Designing a Minibinder for a YjbQ Family Protein

The target was a YjbQ family protein from Actinomycetota.

Target sequence: MEDSPRPPGRWSTTATEVPAVTSVEIPYSIACALPSLTVIDITNDVSHELARNGHRDGIAYISPADESGIVRVNEREMGFFEDLEDLLERLVPLAVGDRERLVRFLVGPRTEQIPFRDAELCLGTWQRVLLLGFDGSTPGGWTLTTVG

Starting binder sequence: LTARQERKVKHYAELLNKAAKEGNEPLAKRTVKVLDNMAKQNPEALERILEYLSPEGRRAFEKYREELRRQQ

Predicted structure:
């Protein structure tokens, strides 16, 4: 911080660039393990890493470590994950030749963006940060990048 | 196994039987990956998978499970 206390007349502050990329082997805090859909709850691991980095406020970008995984925020409910697995099989059955690409397109971006304040992720009361794997794959890890 | 797990075992085992019979290697490989995941999660699932597989399906199952092990 061009730290002036409440700088009089200076509005612009250069953001500190923080290369905070952590790739961890996932301890299996499994939210669910279904035939084709794997859901890993990484909330506590992300929060721990965020707290260790010393940043107080900002935006956390959480991405899968490899191309096969996806990060999402959602409630941790088994019935929802079962319904999601069934929906994906109905929309893009395993026999569809380009299933991997279609599923990846349908489920959306790979990365979640979550504000944090006081070194805590701004999540709804029962929301979790989930690392998803498809077609029986278990994602290899995730990365955390903070801006702020 | 729960009723949902049983339906999934049957579904994917039958899909592998079909893929193997038709020589559809990409589908067979994808299906074996799902079946292998189920088998790793629950030994009872493995037994049920083997009961639903045809001779052709079992050969594909064993072949592609071995390939998965070598890739890991």
């Amino acid at each position: 911080m061009e730290d002036s206390p409440r700088p009089p007349g200076r509005w612009s502050t250069t953001a500190t660039e923080v290369p905070a990329v952590t790739s961890v082997e996932i301890p299996y805090s499994i939210a669910c393990a279904l035939p084709s859909l794997t859901v890993i709850d990484i909330t506590n691991d992300v929060s721990h890493e965020l707290a260790r980095n010393g940043h107080r406020d900002g935006i956390a970008y959480i991405s899968p470590a490899d191309e096969s995984g996806i990060v999402r925020v959602n409630e941790r409910e088994m019935g929802f994950f079962e319904d999601l697995e069934d929906l994906l099989e109905r929309l893009v059955p395993l026999a569809v030749g380009d299933r991997e690409r279609l599923v990846r397109f349908l489920v959306g971006p790979r990365t979640e963006q979550i504000p944090f304040r006081d070194a805590e992720l701004c999540l709804g009361t029962w929301q979790r940060v989930l690392l998803l794997g498809f077609d029986g794959s278990t994602p290899g890890g995730w990365t955390l990048t903070t801006v702020g | 196994l729960t009723a949902r797990q049983e339906r999934k075992v049957k579904h994917y085992a039958e899909l592998l039987n079909k893929a193997a019979k038709e020589g559809n290697e990409p589908l067979a490989k994808r299906t074996v990956k799902v079946l292998d995941n189920m088998a790793k999660q629950n030994p009872e699932a493995l037994e049920r998978i083997l009961e639903y597989l045809s001779p052709e399906g079992r050969r594909a199952f064993e072949k592609y499970r071995e390939e998965l092990r070598r890739q890991q």

Nothing was measured in a laboratory: every structure and outcome here is a computed prediction.

1. The first mutant combined Y12K, T31M and N37T. Binder Y12 had rested against target L94, which T31 only grazed, while N37 hydrogen-bonded to the backbone of target L34 and P35 and lay against G136. This form of the binder was predicted to grip the target less tightly than the starting design, which remained the incumbent. K12 formed a salt bridge with target E89 and met P35 and L94, and M31 also reached L94. T37 touched P35 but made neither backbone hydrogen bond. Threonine is shorter than asparagine and lacks its amide, and the lost bonds may have outweighed the gains.

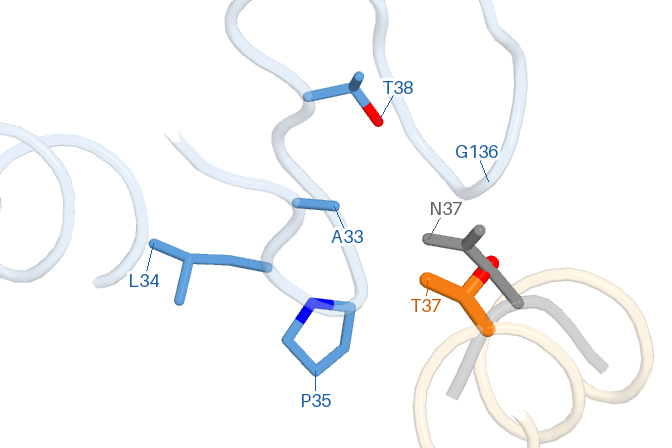
Binder mutation N37T near target A33, L34, P35, T38 and G136, with the old side chain in gray, the new one in orange and target residues in blue. Each close-up shows one of several predicted models, with close polar atoms joined by dashes; only those that persist from model to model count as bonds in the text.

2. The next mutant carried R4A and N37D. R4, in the binder's first helix, had formed salt bridges with target E85 and D86 and both lay against E82 and hydrogen-bonded to its backbone. N37, in the second helix, had bonded to the backbone of target L34 and P35. In the prediction, this variant looked like a far worse binder than the incumbent. No reliable binding arrangement emerged. Alanine offers the acidic patch no charge, and aspartate cannot donate hydrogen bonds to backbone carbonyls, so either mutation could have been responsible.

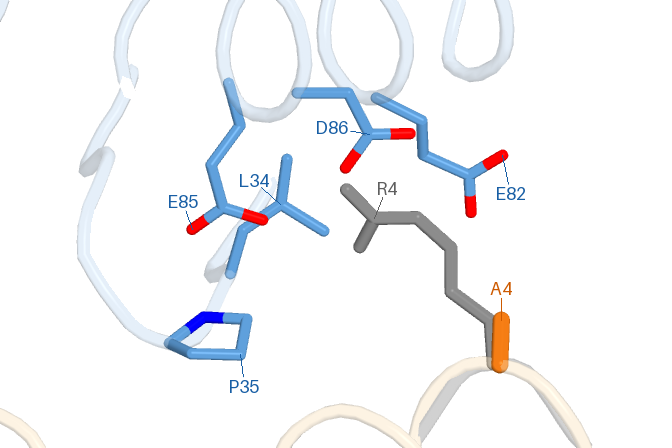
Binder mutation R4A, overlaid on the incumbent complex, with target L34, P35, E82, E85 and D86.

3. H11I and E14D both lay in the first helix. Binder H11 had hydrogen-bonded to target E89, whereas E14 had no lasting contact with the target. The pair seemed to enhance predicted affinity, and this mutant became the incumbent. I11 merely brushed target L94, and D14 stayed out of contact. Nearby, however, binder R7 gained a salt bridge with target D86, and binder K8 gained bridges with E85 and E89. The benefit was probably indirect, perhaps because removing the histidine let the basic side chains settle more fully against the acidic patch.

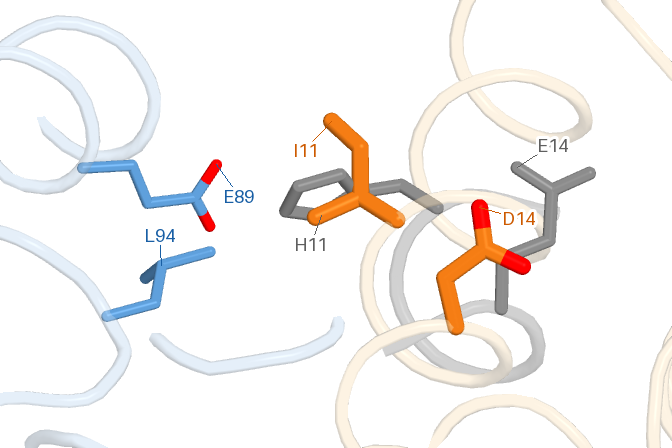
Binder mutations H11I and E14D with target E89 and L94.

4. R7K, R30V and M38I were introduced together. Binder R7 had paired with target D86, R30 had hydrogen-bonded to the backbone of target L94 and V96 and touched D135, and M38 had rested on target P35. This form was predicted to grip the target far less tightly and was discarded. The binder adopted a different pose, with V30 against target I59 and V147, K7 skimming L123 and I38 making no regular contact. Valine's side chain cannot hydrogen-bond to a loop backbone, so the loss of R30 plausibly helped dislodge the binder.

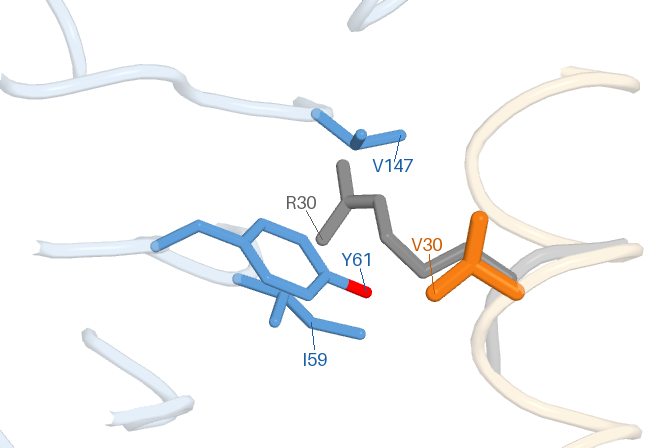
Binder mutation R30V near target I59, Y61 and V147, with the incumbent overlaid on the mutant's pose.

5. This mutant contained R4L, L15V and K33R. Binder R4 had engaged target E82, E85 and D86, L15 had lain against target L94, and K33 had touched target G136 and hydrogen-bonded to S137. The modelled variant looked like a much worse binder than the incumbent. R33 kept the lysine's contacts and added a hydrogen bond to the backbone of target D135, while V15 met A95. L4, however, made no steady contact, and binder K8 lost its bridge to target E89. Weakened charge pairing with the acidic patch was the likeliest explanation.

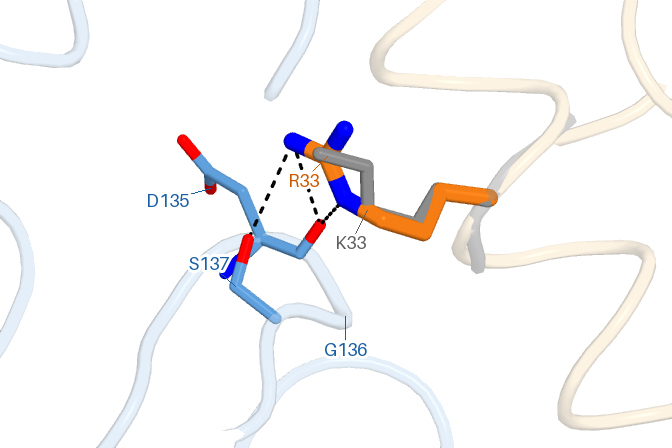
Binder mutation K33R with target D135, G136 and S137.

6. R30E and V34A altered successive turns of the second helix. Binder R30 had bonded to the backbone of target L94 and V96, and V34 had nestled against target P35, S36 and D135. The pair seemed to diminish predicted affinity and was not kept. The pose changed: E30 hydrogen-bonded to target Y61 and lay against V147, while A34 only just reached Q113. Glutamate would be a poor partner for backbone carbonyls and the nearby target D135, and alanine would fill less space than valine. Both may have disfavored the original site.

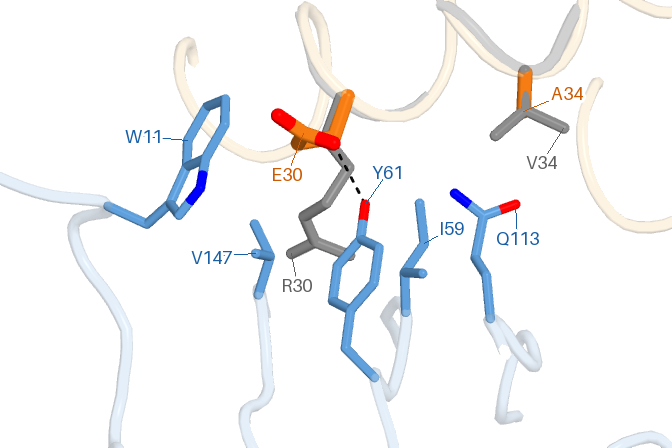
Binder mutations R30E and V34A near target W11, I59, Y61, Q113 and V147, with the incumbent overlaid on the mutant's pose.

7. The mutant tested next paired R4H with Y12V. Binder R4 had bridged target E85 and D86. In the incumbent, Y12 hydrogen-bonded to target E89 and pressed against both E89 and L94. This form was expected to grip the target much less tightly. It could not be placed on the target with confidence. Histidine is shorter than arginine and mostly uncharged at neutral pH, and valine has neither tyrosine's reach nor its hydroxyl, so the first helix probably lost two footholds at once.

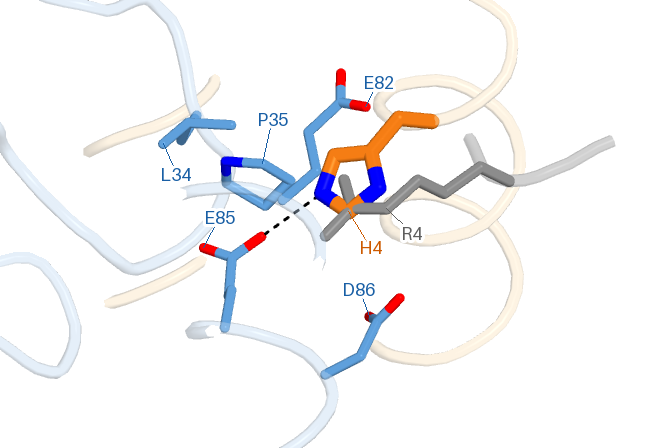
Binder mutation R4H with target L34, P35, E82, E85 and D86.

8. R7K, K8E and V34P came together. Binder R7 had paired with target D86, K8 had touched target P35 and bridged E85, D86 and E89, and V34 had sat against target P35, S36 and D135. By prediction, the variant looked like a far poorer binder than the incumbent. No dependable pose was found. K8E would put a negative charge among three target carboxylates, and proline tends to disrupt a helix. Both were likelier causes than the conservative R7K, although the three were not separated.

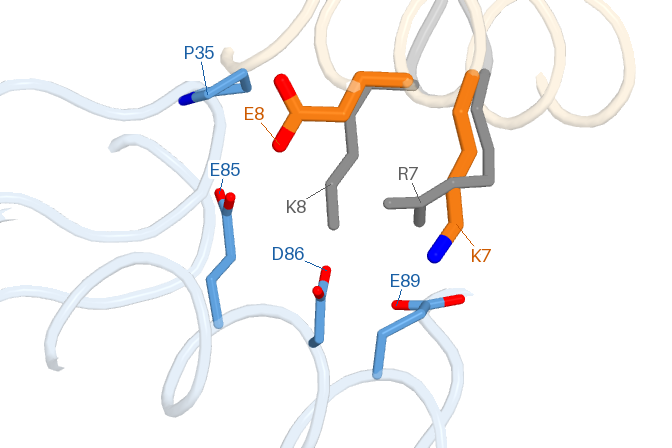
Binder mutations K8E and R7K with target P35, E85, D86 and E89.

9. R4K and Y12Q changed two contact residues of the first helix. Binder R4 had held target E82, E85 and D86, and Y12 had spanned target E89 and L94. The mutations seemed to diminish predicted affinity sharply. The model gave no trustworthy arrangement of the complex. Lysine preserves charge but lacks the broad guanidinium group with which arginine can bond to several partners. Glutamine can hydrogen-bond but has no ring to lay against target L94. Either shortcoming may have mattered.

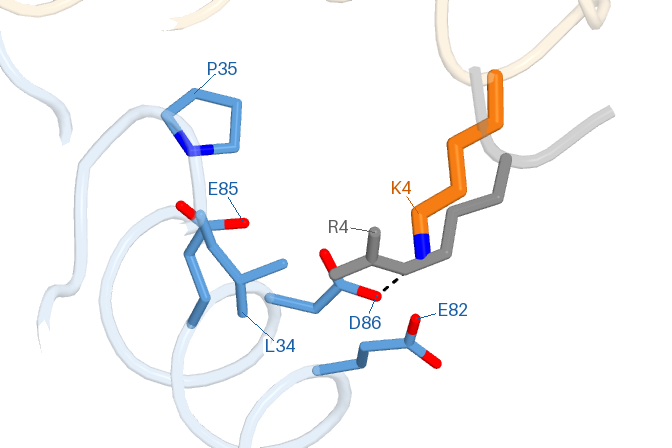
Binder mutation R4K with target L34, P35, E82, E85 and D86.

10. R30Q, K33L and V34F all fell in the second helix. Binder R30 had bonded to the backbone of target L94 and V96, K33 had bonded to target S137, and V34 had contacted target P35, S36 and D135. This form was computed to grip the target far less tightly. The binder shifted to another pose, in which Q30 and F34 both lay against target I59 and Y61, Q30 hydrogen-bonded to Y61, and L33 had no regular partner. Losing two long hydrogen-bond donors, perhaps with crowding by phenylalanine, probably undermined the original fit.

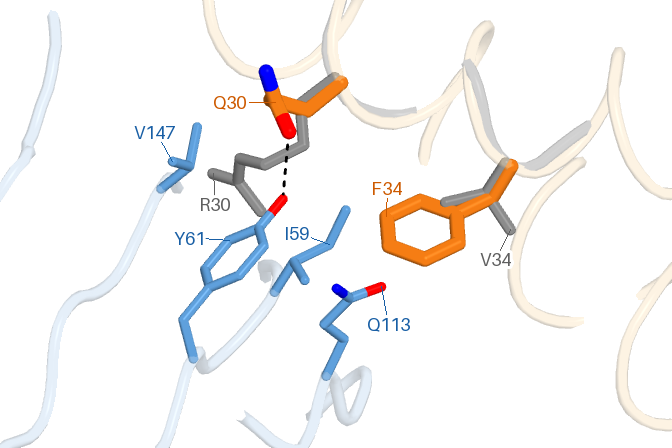
Binder mutations R30Q and V34F near target I59, Y61, Q113 and V147, with the incumbent overlaid on the mutant's pose.

11. This mutant combined R7F, L15M and Q41M. Binder R7 had formed a salt bridge with target D86, L15 had touched target L94, and Q41 had rested on target A33 and hydrogen-bonded to its backbone. In the model, it looked like a far worse binder than the incumbent. M15 and M41 still touched L94 and A33, respectively, but the backbone bond was gone and F7 found no steady partner. The loss of two polar interactions was a plausible cause, though it did not clearly account for so large a drop.

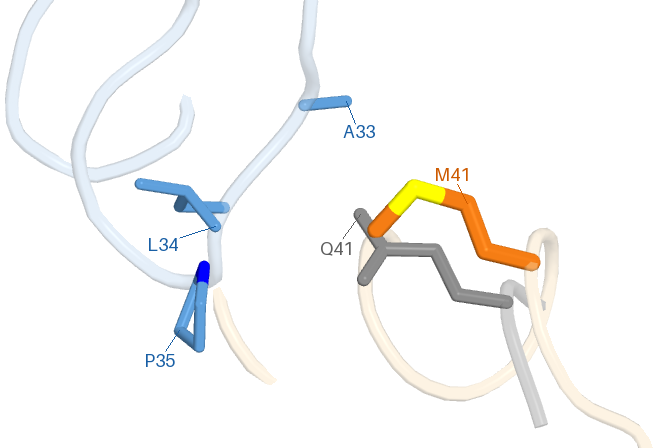
Binder mutation Q41M with target A33, L34 and P35.

12. R4K was next combined with L27A and R30A. Binder R4 had engaged the acidic patch, L27 had lain against target A95, and R30 had bonded to the backbone of target L94 and V96. Together they seemed to reduce predicted affinity greatly. No convincing pose resulted. The two alanines probably stripped the second helix of its hold on the target's L94 loop, while lysine may have been an incomplete substitute for arginine in the first helix.

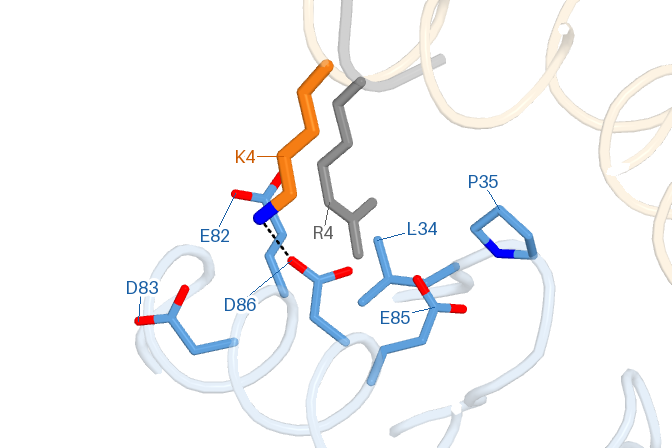
Binder mutation R4K with target L34, P35, E82, D83, E85 and D86.

13. T2S, V34L and K40R were tried together. Binder T2, near the amino terminus, and K40, in the second helix, had no consistent target contacts, whereas V34 had touched target P35, S36 and D135. This form was predicted to grip the target about as tightly as the incumbent, which was retained. S2 and R40 stayed out of contact. L34 kept the valine's partners and added target L94, while binder R30 lost its contact with D135. The site apparently accommodated a somewhat larger aliphatic side chain without net benefit.

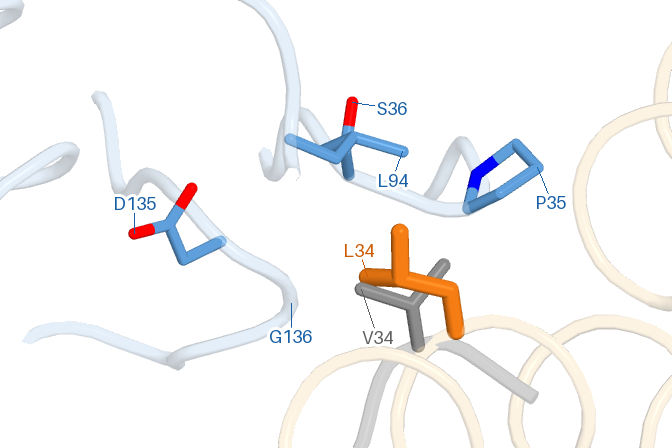
Binder mutation V34L with target P35, S36, L94, D135 and G136.

14. The next mutant carried V9I, L27I and A28L. Of the three original binder residues, only L27 had a steady target contact, with A95. The modelled variant looked like a better binder than the incumbent and replaced it. I27 still met A95, and neither I9 nor L28 engaged the target. Elsewhere, binder R30 gained a hydrogen bond to the backbone of target G97 and a salt bridge with D135, and binder Y12 reached target P35 as K8 left it. The larger hydrophobic residues may have adjusted the packing of the binder's helices, presenting R30 more favorably.

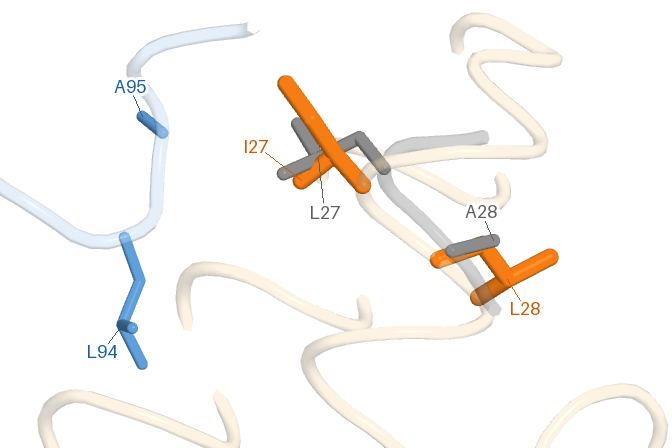
Binder mutations L27I and A28L with target L94 and A95.

15. I11Q, L15D and T31V were then introduced. In the incumbent, binder L15 lay against target L94 and A95, while I11 and T31 had no lasting contacts. The combination seemed to enhance predicted affinity, making this mutant the incumbent. Q11 remained free and D15 only skimmed target L94, but V31 now sat against that leucine, and binder R30 added contacts with target L94 and R99. Replacing threonine's hydroxyl with a methyl group suits a hydrophobic neighbor and may have offset the loss of L15, although no mutant tested T31V alone.

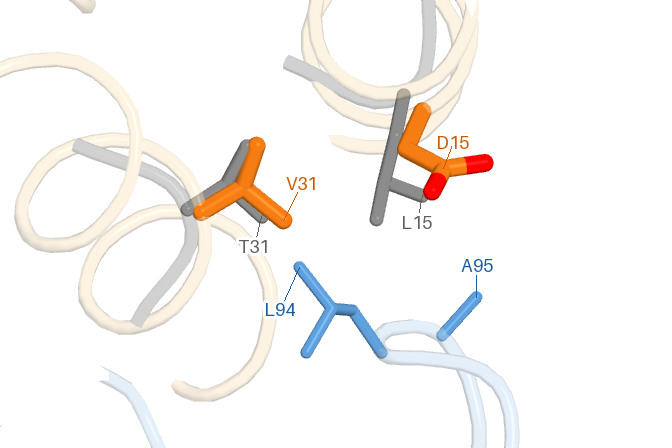
Binder mutations L15D and T31V with target L94 and A95.

16. This mutant combined K8E, V31I and V34L. Binder K8 had bridged target E85, D86 and E89, V31 had touched target L94, and V34 had contacted target P35, S36 and L94. This form was predicted to grip the target far less tightly and was discarded. It yielded no credible pose. Because V34L had been tolerated in mutant 13, charge repulsion from K8E was the leading suspect, though two enlarged side chains might also have crowded target L94.

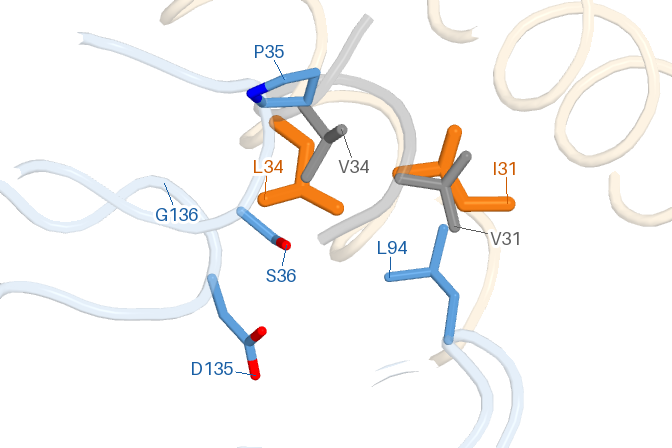
Binder mutations V34L and V31I with target P35, S36, L94, D135 and G136.

The best design overall was mutant 15, which was predicted to bind far better than the starting design, with a confidently modelled interface. It had accumulated V9I, H11Q (by way of isoleucine), E14D, L15D, L27I, A28L and T31V.

Final binder sequence: LTARQERKIKQYADDLNKAAKEGNEPILKRVVKVLDNMAKQNPEALERILEYLSPEGRRAFEKYREELRRQQ

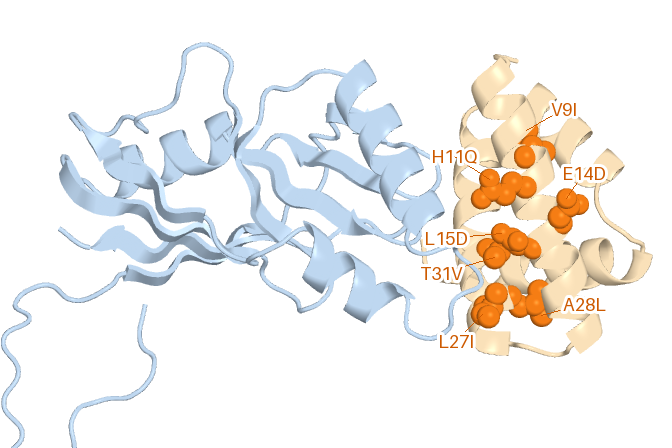
The whole final complex, with the target in pale blue, the binder in pale orange and side chains that differ from the start as orange spheres.

The predictions favored a binder with two basic anchors. In the first helix, R4 and K8 met the acidic patch formed by target E82, E85, D86 and E89. In the second, R30 hydrogen-bonded to the backbone of target L94, V96 and G97 and formed salt bridges with E100 and D135. Between the anchors, the favored side chains were largely hydrophobic: tyrosine at binder position 12, covering target P35 and L94 while bonding to E89; aliphatic residues at 27 and 31, against target A95 and L94; valine or leucine at 34; and methionine at 38, against target P35. Polar side chains completed the interface, with binder K33 bonding to target S137, N37 to the backbone of P35 and G136, and Q41 to the backbone of A33.

The predictions disfavored replacing binder R4, even with lysine, or R7, Y12, R30 or N37. They also argued against an acidic residue at position 8 and a proline in the second helix. Since every mutant carried several mutations, these preferences were inferred from combinations. The predicted gains came from leaving the anchors intact and adjusting the residues around them.